Engineer: The starting design is a 123-residue nanobody against a DUF1922 domain-containing protein from Methanomicrobiales.

Target: MFLVIRCGGCSHMMTAPDYRHHMLCPVCGVTTALEGTRVYVTCRERAVAENIAEQLVRIFARRHGKDLTEEELHMLRQRFAAWERQSGWF

Nanobody: DVQLVESGGGLVQPGGSLRLSCAASGFTLSTFDTGWFRQAPGKEREFIGAIFWGVDDAFYAVSEWGRFTISRDNSKNTLYLQMNSLRPEDTAVYYCAALPFDEKRSRYGLDYWGQGTLVTVSS

Here is the predicted structure of the unmutated complex.
């Protein structure tokens, strides 16, 4: 499984395999511990996770860098799950 | 009462462009998740992308597509799919769909589908 997370240093959206404990940010070089980090979505395929991460960058830019609320995050995860049932995309 | 009607399909040459429309009646599109699927002959239905309620941008199944853009015109209650640089493998029936923004109804898989519009890309 692949996690979509945000770098703790520069807020860059990243993907990580779920067996990792830490991820190095390719942009700022800060290492983010995966334990306790907000996970936006979990995907089976790396390419899907990277696609979602790229699109979240656009959302955060429109929000001037403000993170999603817990309610918004819950709705996002539900939306991906609902649309995945229609196509097996995830 | 609730209806989604796709239009704009047809025959187009490779490299061409086409804009599909999905007109909604009986409900307000902007209060639903709305998006596009396609199904080529003999293949499974493929998700293209959707605009989710509460998020103004579309999410796409594969970012390297780059060729497709989803937009919504709320004044016309219409969802659009702009397709550029079309290829023969884009030949399919294209469907729009709406999923109610109600967690209880979405749990039951309740959604609305159009009848589809055929796009044929042929040299």
């Amino acid at each position: 499984m692949f996690l979509v997370i945000r770098c703790g240093g520069c807020s860059h959206m990243m993907t990580a395999p779920d067996y990792r404990h830490h991820m190095l940010c390719p942009v700022c070089g800060v290492t983010t511990a995966l334990e306790g980090t907000r996970v936006y979505v979990t995907c089976r395929e790396r390419a899907v996770a990277e696609n979602i991460a790229e699109q979240l960058v656009r959302i955060f830019a429109r929000r001037h860098g403000k993170d999603l609320t817990e309610e918004e995050l819950h709705m996002l995860r539900q939306r991906f799950a609902a649309w995945e049932r229609q196509s097996g995309w995830f | 009462d609730v209806q989604l009607v796709e239009s704009g399909g047809g025959l187009v040459q490779p490299g061409g462009s086409l804009r599909l429309s999905c007109a909604a009646s009986g409900f307000t599109l902007s209060t639903f998740d709305t998006g596009w699927f396609r199904q080529a002959p003999g293949k499974e239905r493929e998700f293209i992308g959707a605009i989710f309620w509460g998020v103004d941008d579309a999410f796409y199944a594969v970012s390297e597509w780059g060729r497709f853009t989803i937009s919504r015109d709320n004044s016309k209650n219409t969802l659009y799919l702009q397709m550029n640089s079309l290829r023969p493998e884009d030949t399919a029936v294209y469907y729009c769909a709406a999923l109610p923004f109600d967690e209880k109804r979405s749990r039951y898989g309740l959604d609305y589908w159009g009848q589809g519009t055929l796009v044929t890309v042929s040299s």

How does it sit?

Analyst: It has no reliably predicted position on the target. All structures and binding effects here are computed rather than measured. Numbering runs sequentially along each chain, without an antibody scheme.

Engineer: With no settled pose, the binder's F101 in CDR3 has no assignable partners. Would F101L be considered an affinity-maturing change?

Analyst: No, predicted affinity stays flat. The leucine only grazes target R79, and the starting design remains our template, the best design so far.

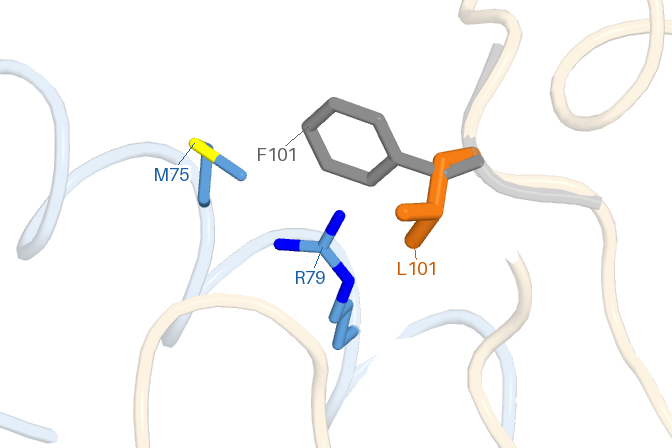
F101L near target M75 and R79, with the old side chain gray, the new one orange and target residues blue. Only one of the repeated predictions is pictured each time, with dashes for its possible hydrogen bonds; the text counts only contacts that most of the models share.

Engineer: Binder F59, in CDR2, also lacks defined contacts. What does F59Y do to binding?

Analyst: It weakens predicted binding. Tyrosine adds a hydroxyl to the ring, but the pose stays uncertain, so contacts cannot explain the loss.

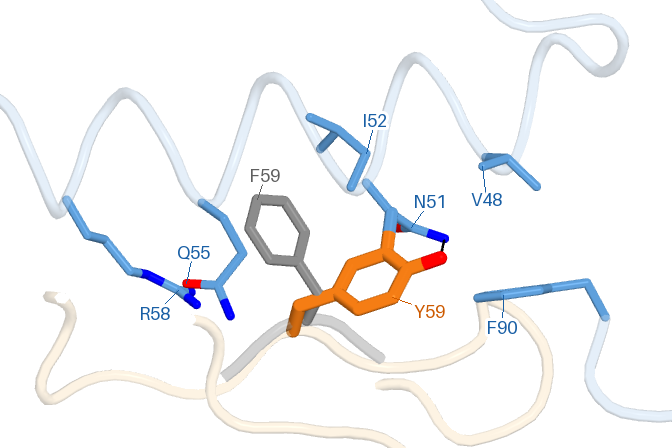
F59Y, with the old binder laid onto the new pose, near target V48, N51, I52, Q55, R58 and F90.

Engineer: At the same position, is F59H a tighter or a looser binder than the template?

Analyst: Looser, as modelled, again without a dependable pose. Both replacements are more polar than phenylalanine, which may indicate a preference for a nonpolar ring.

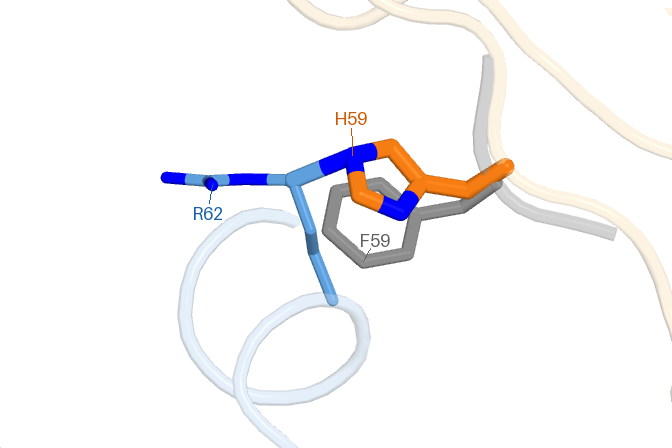
F59H near target R62, with the old binder laid onto the new pose.

Engineer: Binder L99 in CDR3 has no established partners either. Is the L99F mutant predicted to be the better binder?

Analyst: Yes, predicted far better, and it becomes the template. F99 rests against target W83 in a helix and W89 in a loop. A broad aromatic face probably suits these tryptophans better than branched leucine does.

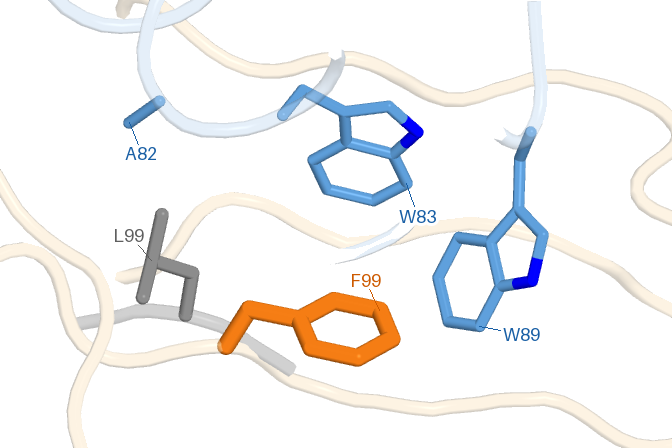
L99F beside target A82, W83 and W89.

Engineer: In this template, CDR3's S106 hydrogen-bonds to target Q78 and has a backbone hydrogen bond with target R85. Would S106P mature affinity?

Analyst: No, computed affinity is about level, so serine stays. Proline loses both bonds and just brushes target Q78 and A82. Perhaps its rigidity compensates, or the bonds contribute little.

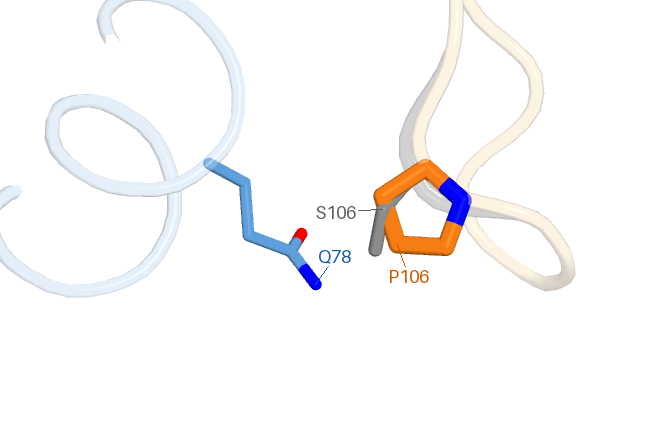
S106P beside target Q78.

Engineer: Binder F101 now lies against target Q78 and R79. What does F101M do to binding?

Analyst: It weakens binding in the prediction. M101 has a backbone hydrogen bond with R79, and binder A50 meets target W83. However, the ring's packing goes, along with binder S106's hydrogen bonds and binder Y108's contact with R79. Those losses across CDR3 may outweigh the gains.

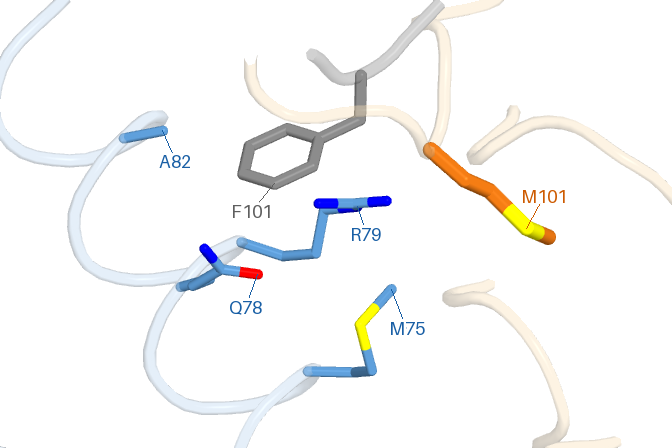
F101M among target M75, Q78, R79 and A82.

Engineer: Binder F99 sits on target W83 and W89. Is F99E tighter or looser than the template?

Analyst: Predicted looser. Glutamate finds no lasting contact, and the pose moves. Binder A50 gains target W83, but binder F47, S106 and Y108 lose their respective interactions with target F90, Q78 and R79. A charge probably fits this aromatic patch poorly.

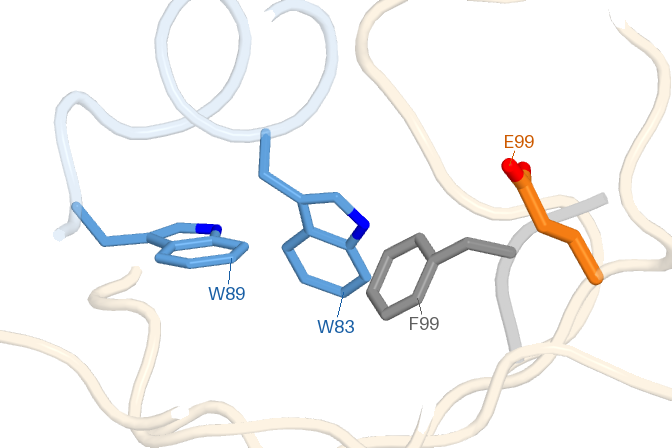
F99E beside target W83 and W89.

Engineer: F99A trims that same ring to a methyl group. Is this mutant predicted to be the better binder?

Analyst: No, predicted worse. Alanine hardly reaches target W83, and the binder shifts. Its F37 meets target Q86, and its A50 and A97 meet W83, while its F47 and F52 leave target F90 and its W53 leaves target M75. Position 99 seems to need bulk as well as nonpolar character.

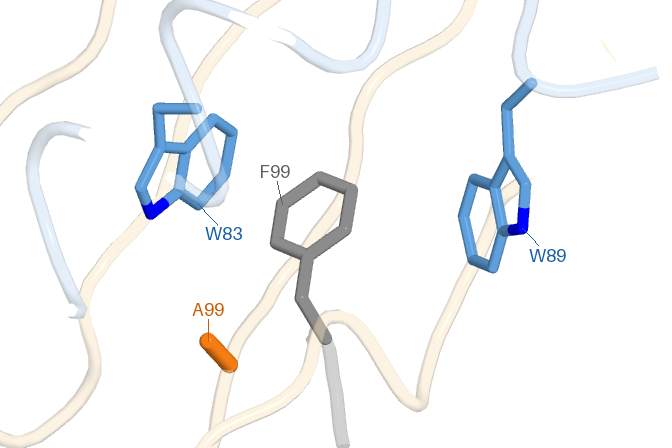
F99A beside target W83 and W89.

Engineer: G54 in CDR2 only skims target M75. Would G54L count as affinity-maturing?

Analyst: No, it erodes predicted affinity. Leucine lies against target E72, and binder Y108 loses its packing with target R79. A greasy side chain may gain little beside a carboxylate, or the loop may need glycine's backbone freedom.

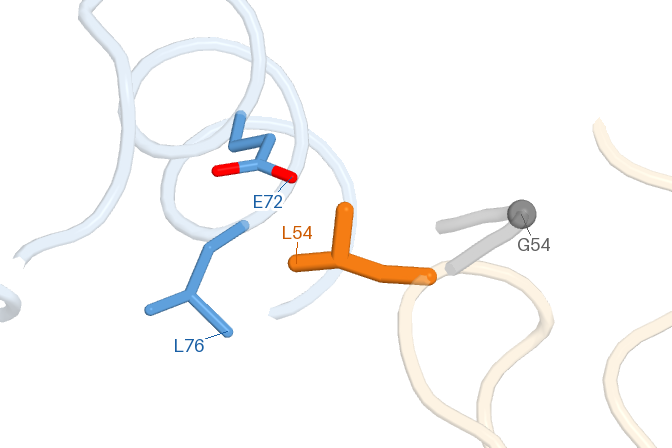
G54L near target E72 and L76.

Engineer: CDR3's E103 has a salt bridge with target R79 and a backbone hydrogen bond with target Q78. What does E103N do to binding?

Analyst: Nothing notable; predicted binding holds steady, and glutamate stays. Asparagine keeps the backbone bond and hydrogen-bonds to R79, suggesting that a neutral polar partner serves about as well here.

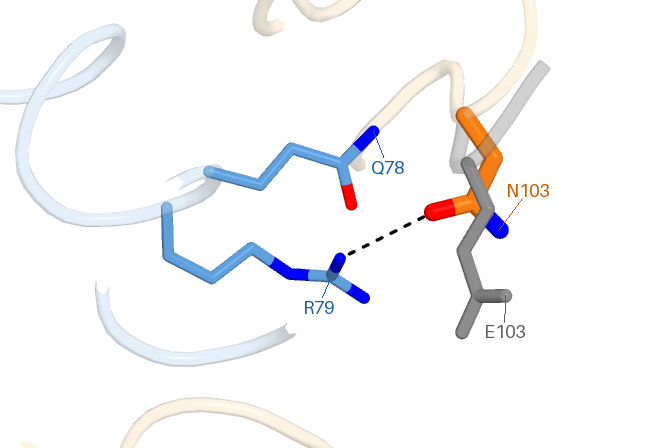
E103N beside target Q78 and R79.

Engineer: W53 in CDR2 leans on target M75. Relative to the template, is W53Q tighter or looser?

Analyst: Much tighter by prediction, so W53Q joins L99F in the template. Glutamine both hydrogen-bonds to target R79 and lies against it. Binder A50 gains target W83, while binder F37, F59 and Y108 lose packing with target W83, Q55 and R79, respectively. The likely benefit is a slimmer side chain whose amide can accept a hydrogen bond from arginine.

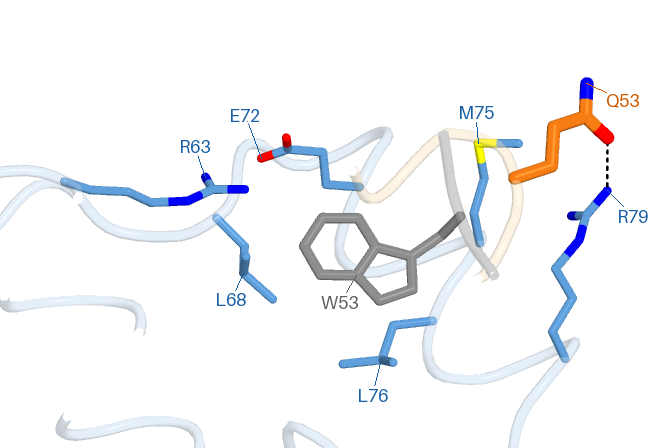
W53Q with target R63, L68, E72, M75, L76 and R79.

Engineer: Binder S106 still bonds to target Q78 and R85. Is S106G predicted to be the better binder?

Analyst: No, predicted far worse. The backbone bond with R85 survives, the Q78 bond goes, and binder Y108 gains a hydrogen bond to target W83. Proline also lost the Q78 bond on the earlier template without a clear penalty, so added loop flexibility is a likelier cause than that missing bond.

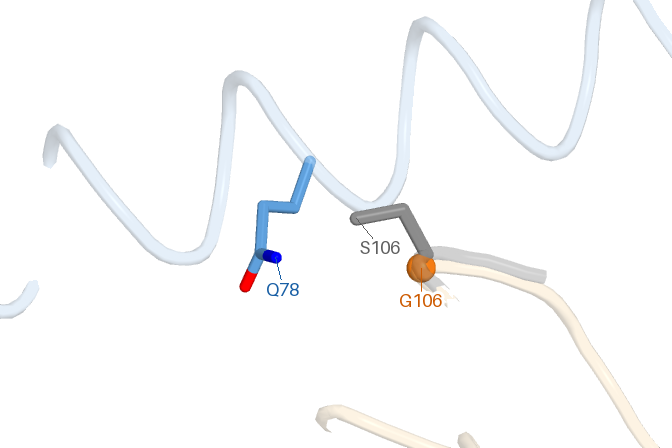
S106G beside target Q78.

Engineer: Binder F101 currently nestles against target Q78, R79 and A82. Would F101D be an affinity-maturing substitution?

Analyst: Yes, it matures predicted affinity and enters the template. Aspartate itself scarcely contacts R79. Elsewhere, CDR1's D33 gains packing and a hydrogen bond with target W83, and binder D57 comes near the similarly charged target E72. The binder also loses Q53's hydrogen bond and E103's salt bridge to R79, plus S106's bond to Q78. These contacts do not readily explain the gain. Since leucine was neutral and methionine worse on earlier templates, simply removing the ring seems insufficient; negative charge near R79 may help.

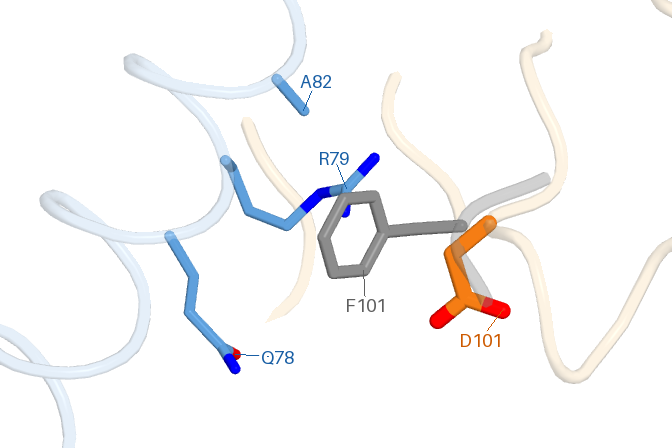
F101D near target Q78, R79 and A82.

Engineer: Besides sitting near target E72, CDR2's D57 touches target I59 and forms a salt bridge with target R63. What does D57N do to binding?

Analyst: It weakens modelled binding. Asparagine keeps the I59 contact but gives up the salt bridge. Attraction to R63 apparently matters more than any repulsion from E72.

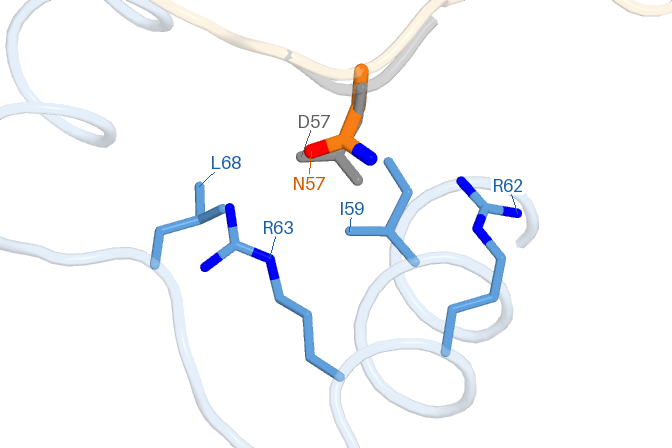
D57N among target I59, R62, R63 and L68.

Engineer: Binder F99 still rests on target W83 and W89. Is the reversion F99L tighter or looser than the template?

Analyst: Far looser, as predicted. Leucine touches the same tryptophans, so the partners alone do not explain it. Together with the glutamate and alanine mutants, this suggests that the ring's size and flat shape matter.

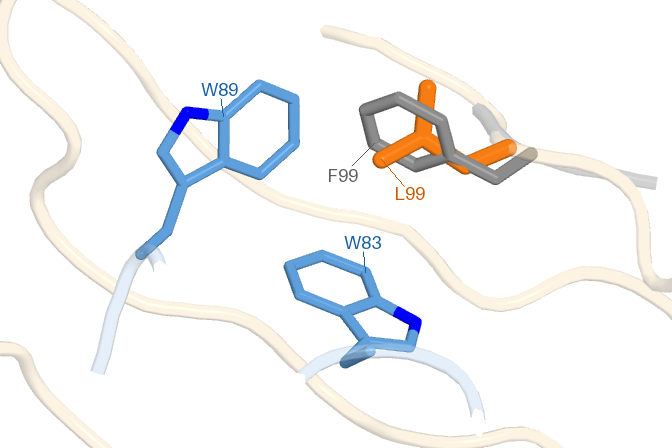
F99L beside target W83 and W89.

Engineer: CDR2's F52 is tucked among target L76, R79, F80, W83 and F90. Is F52E predicted to be the better binder?

Analyst: No, predicted far worse, and the binder no longer has a trustworthy pose. Glutamate probably sacrifices the ring's packing while bringing a charge into largely hydrophobic surroundings, a cost that nearby R79 does not seem to offset.

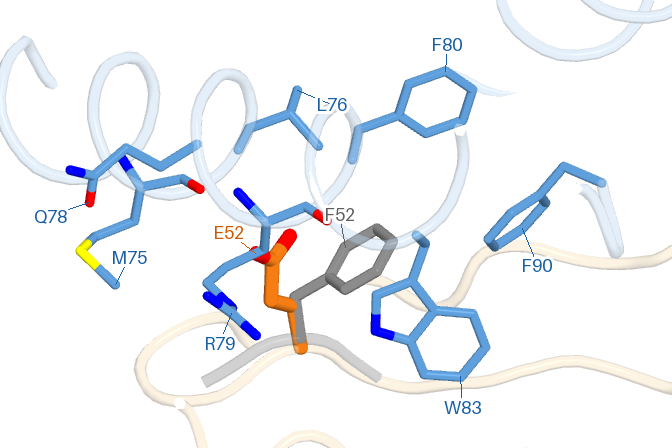
F52E, laid onto the earlier design's pose, among target M75, L76, Q78, R79, F80, W83 and F90.

Engineer: Back at binder D57, which touches target I59 and pairs with R63 near E72, would D57K mature affinity?

Analyst: No, it sharply erodes predicted affinity and leaves the pose unresolved. Lysine would plausibly be repelled by R63. That fits the trend here: removing the negative charge hurts, and reversing it hurts more.

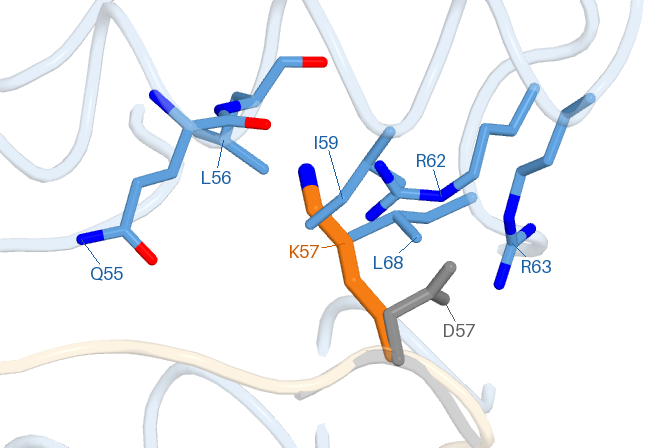
D57K, laid onto the earlier design's pose, near target Q55, L56, I59, R62, R63 and L68.

Engineer: Which design is best overall?

Analyst: W53Q+L99F+F101D, which has a confidently modelled interface and is predicted to bind far better than the start.

Its sequence: DVQLVESGGGLVQPGGSLRLSCAASGFTLSTFDTGWFRQAPGKEREFIGAIFQGVDDAFYAVSEWGRFTISRDNSKNTLYLQMNSLRPEDTAVYYCAAFPDDEKRSRYGLDYWGQGTLVTVSS

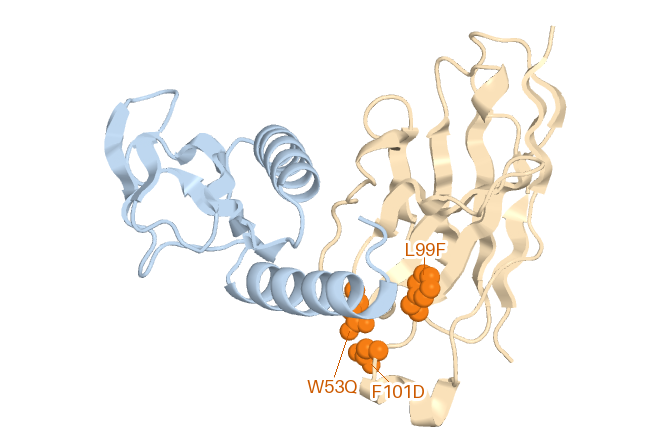
The final complex, with the target pale blue, the binder pale orange and the side chains of W53Q+L99F+F101D as orange spheres.

Engineer: What does this target want from a binder?

Analyst: The predictions favor aromatic rings against its hydrophobic surface. Binder F99 covers target W83 and W89, and binder F52 sits among target L76, R79, F80, W83 and F90. Binder F59 meets target I52, L56, I59, L76 and F90, although its replacements were compared only before the pose settled. Framework F37 and F47 add to the aromatic cluster, while framework Y60, V62 and W65 line the target's helical stretch from V48 to R58; no substitution tests their importance.

Around that core, the predictions favor partners for the target's arginines. On the binder, that means aspartate at 57 for R63, and glutamine at 53 and aspartate at 101 near R79, which forms a salt bridge with binder D33 in the final model.

They disfavor negative charge at binder positions 52 and 99, smaller side chains at 99, more polar rings at 59, and asparagine or lysine at 57. Leucine at 54, methionine at 101 and especially glycine at 106 are also expected to weaken binding.